Recognition of toluene 4-monooxygenase protein C by an antibody Fv

The target was toluene 4-monooxygenase protein C from Actinomycetes, with this sequence: MAWTDVASLDEVWEGDVLEVTAGAEQVLLAHLPGGALRAYQAVCPHSRFPLVNGAVEDGVLTCAAHHWEFDLATGESLNPSDCRLYSFPVRADGERIIVGIPPDGRRHYHRCRGDATAAPTGRRFS

The starting binder was an antibody Fv with a heavy chain (HC) and a light chain (LC): VH: EVQLVESGGGLVQPGRSLRLSCTASGFTVSDYDMSWVRQAPGKGLEWVAEIQNYDHEIHTEYAESVKGRFTISRDDSKSIVYLQMNSLRTEDTALYYCTRDNEEEDDDGEVYDIGMDVWGKGTTVTVSS VL: DIQMTQSPSSVSASVGDRVTITCRASQSTYFFLNWYQQKPGKAPKLLIYAIDTLHSGVPSRFSGSGSGTDFTLTISSLQPEDFASYFCQQLNGDIYTFGGGTKVEME

Co-folded model of the target and the binder:
């Protein structure tokens, strides 16, 4: 892992997300209630829109494009439930947030073509 | 061999409609995202529309310049992608290419977008009074 | 909407020359920047994807680089078959945008 300093803790409050750059990767930081940190792919695996533009409520990120929902604690999709965000190792080092990037020279993300009809609410128009 | 063949182009008057067809061979069209890209005479490339393959839903996206006028669709049983072009304007005059929008998936489920790796020869649309 | 500004619009070069083409995005993008080659009367061909990854069968004299908003295609030693037009392309939120193109011509 290539560990990269990406932000300070006060740049992303508990309950919020922040998009940062770590080497060649764009990373979505999530600061969970209780202080835990998570780092995920920056783009929605369904629409490839920036996840940072989504709404966050009660630890769930809803993508702005097609309203897919992701549990920020696990990176798993809740609606539909057959997708997982690519996750990066992340920790605090004092007041700094550092993210682990695989040293393989590749870009990392999942894309999901899962069943969008499992989404129970929201507008989905193409 | 992998191939895309476009057809249905021609000369039409402004305000009229035209439907383009893209016939795929050598691969299963329903396994891929597919696009239309156009090139006006002496100009560059302009993406027009994409139809994405999802398990239970057709998802489409359009360039702002054609939104509301053009409709991309496909018939997977015939391996054909369509572009229905309504309310045509002189600025829609171009050579229209069909493209396969490829990606790779590794053993861990990671997907890497490759891009438009197969192109047809194009079909010409001329909108003129 | 993202605009792609590609420069130069044309370049005259000789076989063996190093050619550099630049592409600038109006906004920072993630990683969906590709390069395509188009010869006269032919469809474009994918050359480079993901900024710097050569598509299968592309000669090693082609390279891509860049980050943020600024990207570069380099041909280290121009060959006769490289006289063509080159286009950058990016993807942002399922929207594709091409650069205006660069025509590489024989001097």
């Amino acid at each position: 892992m290539a560990w990269t300093d990406v932000a300070s803790l006060d740049e992303v409050w508990e309950g919020d997300v922040l998009e940062v750059t770590a080497g060649a990767e764009q990373v979505l930081l999530a600061h969970l209630p209780g202080g835990a940190l998570r780092a995920y792919q920056a783009v929605c695996p369904h629409s490839r829109f920036p996840l940072v533009n989504g709404a966050v409520e009660d630890g769930v990120l809803t993508c702005a494009a097609h309203h897919w929902e992701f549990d920020l604690a696990t990176g798993e999709s809740l609606n539909p439930s057959d997708c997982r965000l690519y996750s990066f190792p992340v920790r605090a080092d004092g007041e700094r947030i550092i993210v682990g990037i695989p040293p393989d020279g590749r870009r990392h993300y999942h894309r999901c073509r899962g069943d969008a009809t499992a989404a129970p609410t929201g507008r989905r128009f193409s | 061999e992998v191939q895309l063949v476009e057809s249905g182009g021609g000369l039409v008057q402004p305000g009229r409609s035209l439907r383009l067809s893209c016939t795929a061979s050598g691969f299963t069209v329903s396994d891929y995202d597919m696009s239309w890209v156009r090139q006006a005479p002496g100009k560059g490339l302009e993406w027009v529309a994409e139809i994405q393959n999802y398990d239970h839903e057709i998802h489409t996206e359009y360039a702002e310049s054609v939104k509301g006028r053009f409709t991309i669709s496909r018939d997977d049983s015939k391996s054909i992608v369509y572009l229905q072009m309504n309310s045509l304007r002189t600025e829609d005059t171009a050579l229209y290419y069909c493209t396969r929008d490829n990606e790779e998936e590794d053993d861990d489920g990671e997907v890497y977008d490759i891009g438009m790796d197969v192109w047809g020869k194009g079909t010409t649309v001329t909108v003129s009074s | 909407d993202i605009q792609m500004t590609q420069s130069p619009s044309s370049v005259s070069a000789s076989v063996g020359d190093r050619v550099t083409i630049t592409c600038r995005a109006s906004q920072s993008t993630y990683f969906f920047l590709n390069w395509y080659q188009q010869k006269p009367g032919k469809a474009p061909k994918l050359l480079i994807y993901a900024i710097d990854t050569l598509h299968s069968g592309v000669p090693s004299r082609f390279s891509g680089s860049g980050s943020g908003t600024d990207f570069t295609l380099t041909i280290s030693s121009l060959q006769p078959e490289d006289f063509a037009s080159y286009f950058c392309q990016q993807l942002n939120g399922d929207i594709y945008t091409f650069g205006g193109g660069t025509k590489v011509e024989m001097e």

The site consisted mostly of loops, including H46 to P50 and an arginine-rich stretch from R106 to R113, along with E19, Q26, A42, V43, H66 and Y86. Binder residues carry HC or LC and are numbered sequentially along each chain; unprefixed residues belong to the target. All structures and binding effects described here were computed, and none was measured. Each variant was built on and compared with the reference, the best design up to that point.

The first edit, LC N92L, replaced a CDR-L3 asparagine that had no lasting contact with the target. The variant was predicted to be better able to bind and became the reference. The leucine rested against P50, and the pose shifted, bringing LC F32 onto R48 and HC D113 into a salt bridge with R111, while HC H56 left D115. A nonpolar side chain probably suited the proline ring better than an amide did.

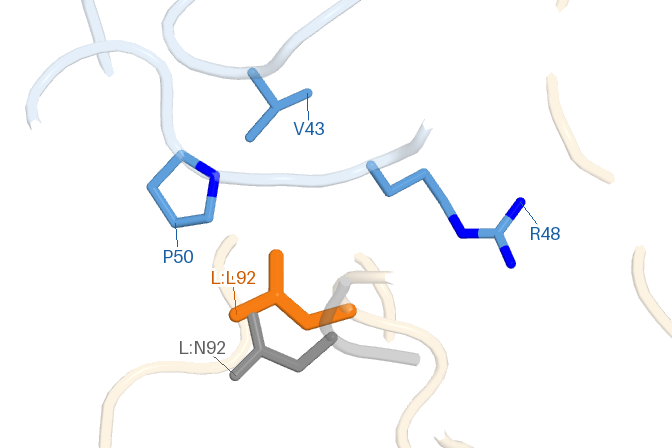
LC N92L is shown with V43, R48 and P50, the old side chain in gray, the new one in orange and target residues in blue. In every panel, a dashed line is a polar contact in that particular model; the text follows the consensus of the predictions, so the two can differ.

HC D31E was paired with HC Y54T. The CDR-H1 aspartate had no regular partner, while the CDR-H2 tyrosine lay against H46. In the prediction this looked like a wash, and the reference stood. Neither new residue held a contact, which suggested that the ring on H46 was dispensable.

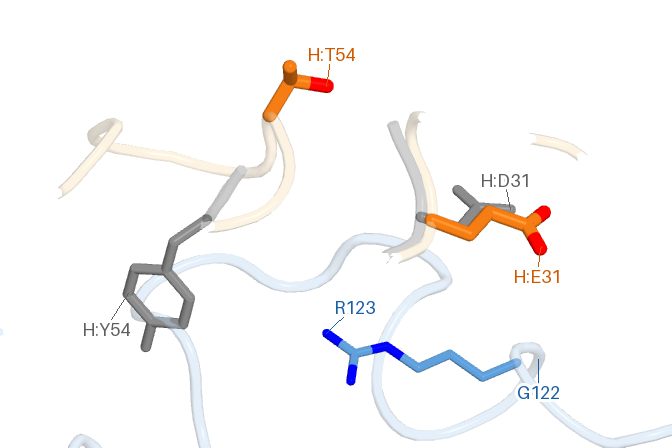
HC Y54T and HC D31E are shown with G122 and R123, the old binder laid onto the new pose.

HC Q52R changed a CDR-H2 glutamine with no settled contact, and LC D52S changed a CDR-L2 aspartate that formed a salt bridge with R107. The predicted binding outlook was neutral, and neither edit was kept. The arginine sat near the like charges of R48 and R113, and the serine only grazed R107. A new hydrogen bond from LC D94 to S47 may have offset these costs.

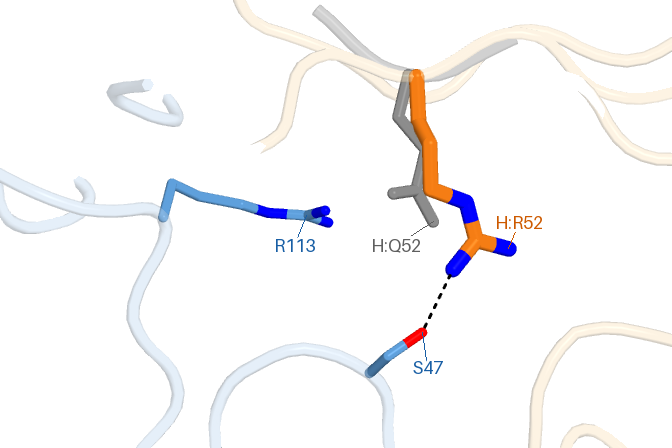
HC Q52R is shown with S47 and R113.

HC D31I revisited the unengaged CDR-H1 position, while HC D106S removed a CDR-H3 salt bridge to R106. The variant was expected to bind about as well as the reference and was set aside. The isoleucine found no partner, and the serine scarcely reached R106. That bridge was perhaps redundant, since HC D108 paired with the same arginine.

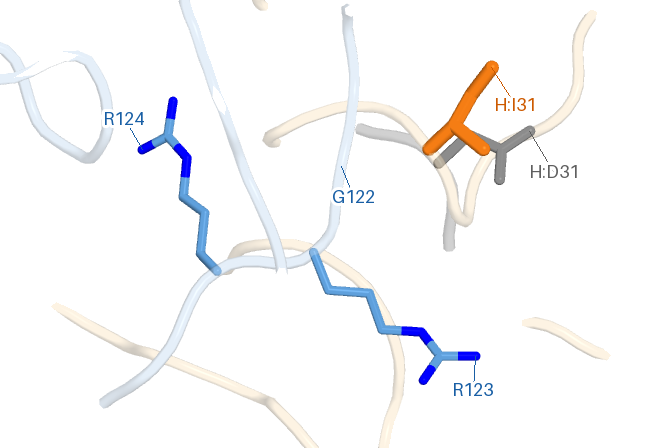
HC D31I is shown with G122, R123 and R124.

HC D108Q altered that other partner of R106, and LC I51L altered a CDR-L2 residue that brushed R107. As modelled, the pair looked like an even trade and was dropped. The pose shifted, the glutamine hydrogen-bonded to R106, and the leucine stayed at the margin of R107. A neutral polar contact apparently sufficed in place of the salt bridge.

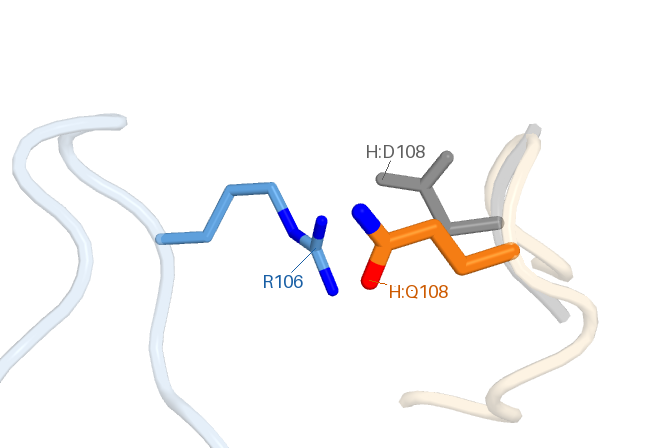
HC D108Q is shown with R106.

LC I51W enlarged the residue at the edge of R107, and LC Y96M replaced a CDR-L3 tyrosine that lay against R48 and hydrogen-bonded to it. The computed outlook for binding was negative, so the reference stayed. The tryptophan packed against R107, but the methionine hardly met R48, and LC Y30 lost touch with A42. Either the missing hydrogen bond or the bulk of the indole could have been responsible.

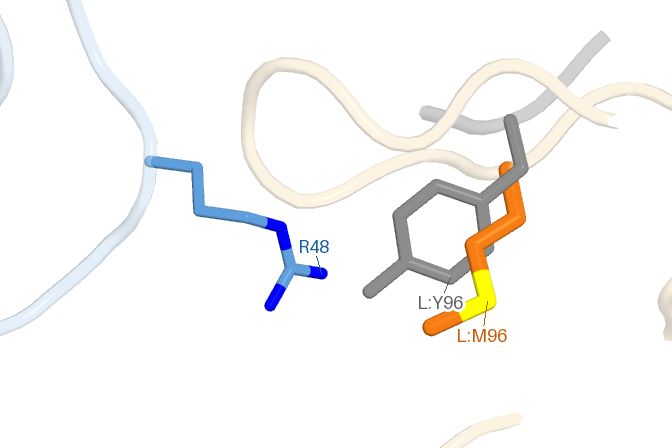
LC Y96M is shown with R48.

HC D108A removed a carboxylate paired with R106, while LC F31H exchanged a CDR-L1 ring that rested on R107 and Y109. The binder was predicted to be just as able to bind, and the edits were not retained. The alanine made little contact with R106, whereas the histidine kept both of the phenylalanine's partners. The charge at HC 108 again seemed optional.

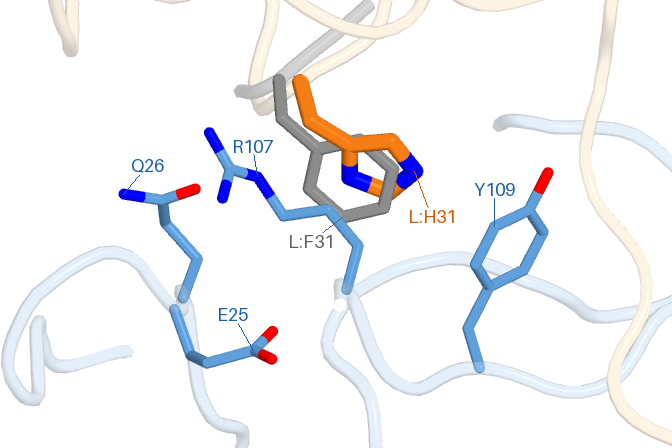
LC F31H is shown with E25, Q26, R107 and Y109.

HC Y32D came with LC Y30K. The HC tyrosine had no stable contact, but the LC tyrosine, in CDR-L1, hydrogen-bonded to E19 and lay across E19, Q26, A42, V43 and P50. In the prediction this looked like a step backward, and it was discarded. The new aspartate stayed unengaged. The lysine formed a salt bridge with E19 and touched Q26 and P50, but gave up A42 and V43. A charge pair probably could not replace the ring's broad packing, although the HC edit may also have contributed.

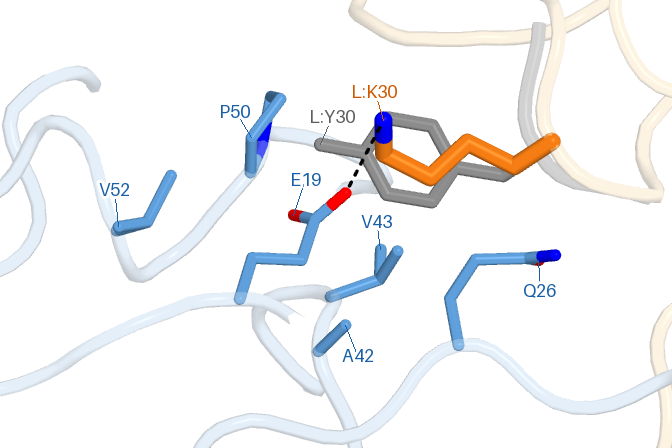
LC Y30K is shown with E19, Q26, A42, V43, P50 and V52.

HC D55N neutralized a CDR-H2 aspartate that touched G114 and hydrogen-bonded to the backbone of D115. The expected binding outlook was unchanged, as was the reference. The asparagine made hydrogen bonds with the backbone of R113 and G114 and packed against G114 and D115. Such bonds may have gained little over those available from water.

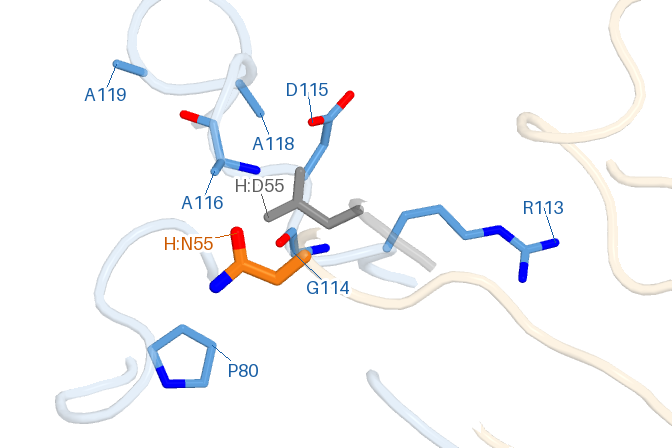
HC D55N is shown with P80, R113 to A116, A118 and A119.

HC V111T added polarity to a CDR-H3 residue lying on R111, and LC D94N changed a CDR-L3 aspartate that skimmed S47 and H66. The variant was computed to bind about equally well and was not carried forward. In a shifted pose, the threonine stayed on R111, presumably because it resembles valine in shape. The asparagine met F49 and hydrogen-bonded to H66, with no evident net benefit.

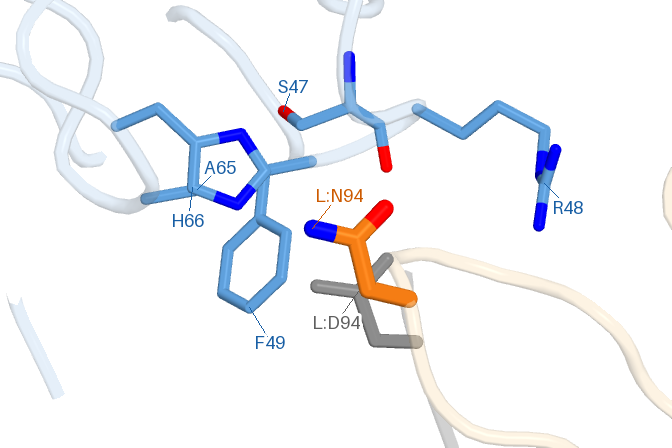
LC D94N is shown with S47, R48, F49, A65 and H66.

LC Y30H and LC L92T changed two residues that touched P50, the tyrosine also spanning E19, Q26, A42 and V43. As modelled, this looked like a setback, and the reference held. The histidine kept the hydrogen bond to E19 but lost A42, and the threonine still touched P50. Smaller, more polar side chains probably covered this patch less well, though their effects could not be separated.

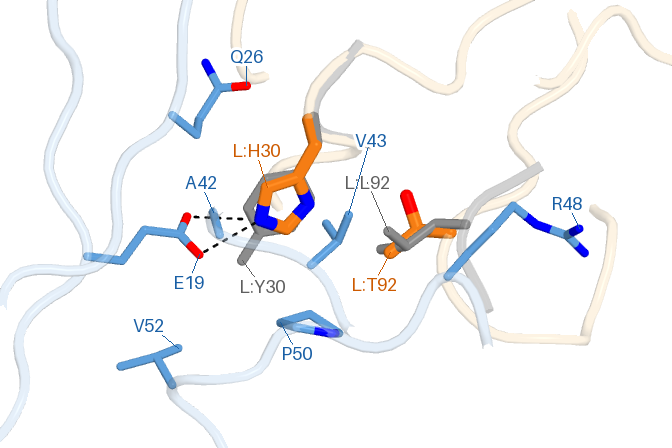
LC Y30H and LC L92T are shown with E19, Q26, A42, V43, R48, P50 and V52.

HC E110S shortened a CDR-H3 glutamate that leaned on Y86. The predicted binding outlook was positive, and this variant became the reference. The serine settled against H108, and neighboring HC V111 regained a backbone hydrogen bond with Y109, although LC Y96 stopped packing against R48. The glutamate had formed no salt bridge, and a smaller residue may have let the two backbones align more closely.

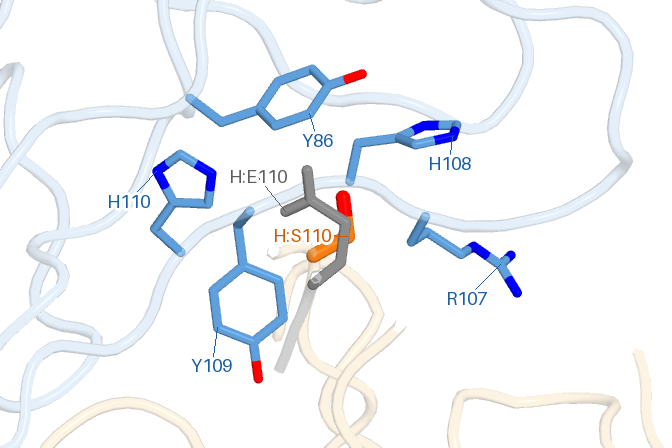
HC E110S is shown with Y86 and R107 to H110.

HC N53Q lengthened a CDR-H2 residue that just reached R113. It was predicted to leave the binder about as able to bind and was not kept. The glutamine packed against R113, and HC D55 and HC H59 engaged H46, but LC Y30 lost A42 and V43. The gains and losses may have cancelled.

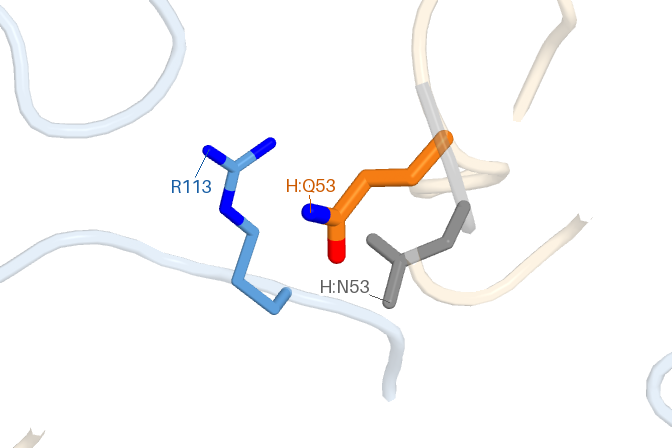
HC N53Q is shown with R113.

HC D113V replaced a CDR-H3 aspartate that formed salt bridges with R48 and R111 and a hydrogen bond with Y109, while LC D52S again removed the bridge to R107. The computed result looked like a step backward, and both edits were dropped. The valine touched R48 and Y109 without polar bonds, and the serine had no lasting contact. Because LC D52S had been tolerated in another pairing, the loss of a charge between two arginines was the likelier cause, though it was not tested alone.

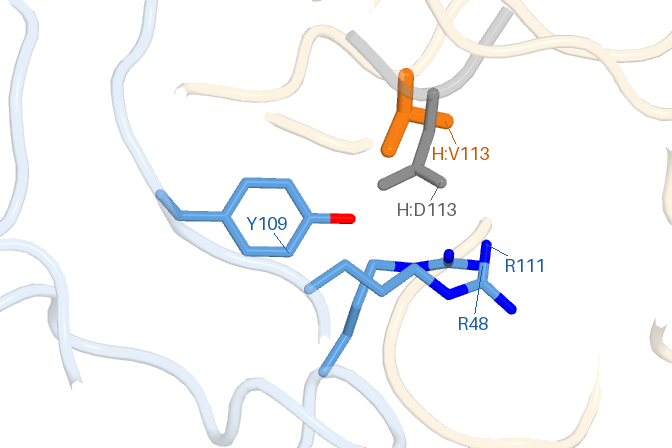
HC D113V is shown with R48, Y109 and R111.

HC H56Y changed a CDR-H2 histidine resting on A116, and LC F31G removed the ring that lay on R107 and Y109. The modelled outlook for binding was favorable, and both edits entered the reference. The tyrosine reached R123, the glycine hardly touched R107, and LC A50 and LC D52 lost their bonds to that arginine. The contacts did not readily explain the gain, which might have come from the new packing or from a more flexible CDR-L1.

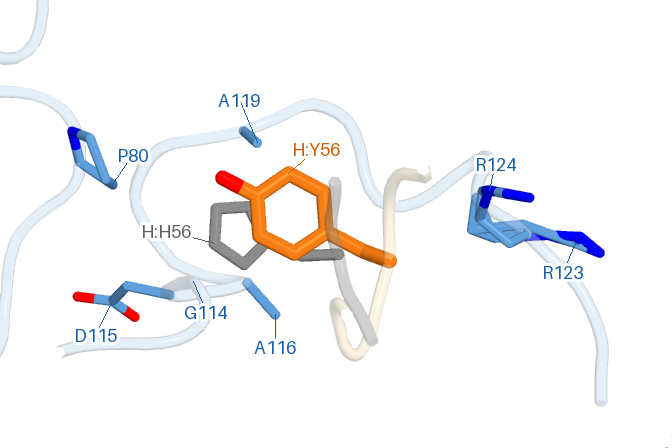
HC H56Y is shown with P80, G114 to A116, A119, R123 and R124.

HC Q52R returned, now with LC L91S. The glutamine had only brushed R111 and R113, and the CDR-L3 leucine had hydrogen-bonded to R48 through its backbone. The variant was predicted to be better able to bind and became the reference. The arginine lay against H46 and hydrogen-bonded to its side chain and backbone, despite the nearby positive charges of R111 and R113. The serine kept the backbone bond to R48 and added one from its hydroxyl, while LC D94 gained a backbone bond with S47. This fuller polar network probably helped, but neither edit could be credited alone, and HC Q52R had brought no gain in its earlier pairing.

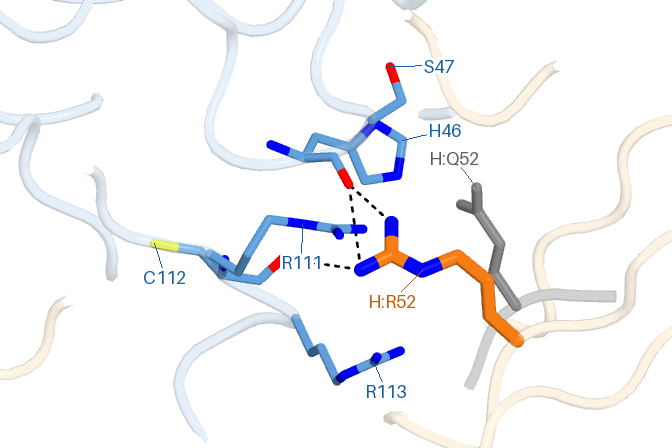
HC Q52R is shown with H46, S47, R111, C112 and R113.

That variant was the best overall, carrying HC Q52R, HC H56Y, HC E110S, LC F31G, LC L91S and LC N92L. It was predicted to bind far better than the starting design, with a confidently modelled interface. Its sequence was: VH: EVQLVESGGGLVQPGRSLRLSCTASGFTVSDYDMSWVRQAPGKGLEWVAEIRNYDYEIHTEYAESVKGRFTISRDDSKSIVYLQMNSLRTEDTALYYCTRDNEEEDDDGSVYDIGMDVWGKGTTVTVSS VL: DIQMTQSPSSVSASVGDRVTITCRASQSTYGFLNWYQQKPGKAPKLLIYAIDTLHSGVPSRFSGSGSGTDFTLTISSLQPEDFASYFCQQSLGDIYTFGGGTKVEME

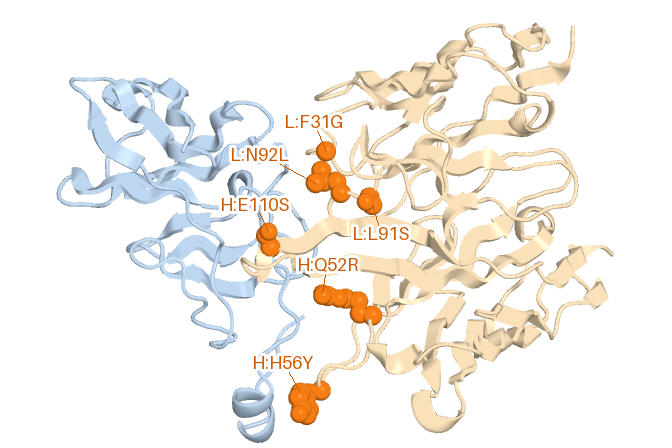
The whole final complex is shown with the target in pale blue, the binder in pale orange and the side chains that differ from the start as orange spheres.

The predictions favored a binder that met the target's central arginines with acidic and hydrogen-bonding groups. HC D113 paired with R48 and R111, HC E103 with R111 and R113, and HC D33 with R113, while LC S91, LC D94 and LC Y96 surrounded R48. They also favored tyrosine at LC 30 across E19, A42, V43 and P50, leucine at LC 92 on P50, and a small serine at HC 110 beside the backbone pairing with Y109. Arginine at HC 52 with serine at LC 91, and tyrosine at HC 56 with glycine at LC 31, were supported only as pairs.

Individual salt bridges to R106 or R107 appeared expendable. The changes to avoid, each inferred from a variant with two edits, were a nonpolar residue at HC 113, the loss of tyrosine at LC 96 alongside added bulk at LC 51, and charged or smaller polar side chains over the P50 patch.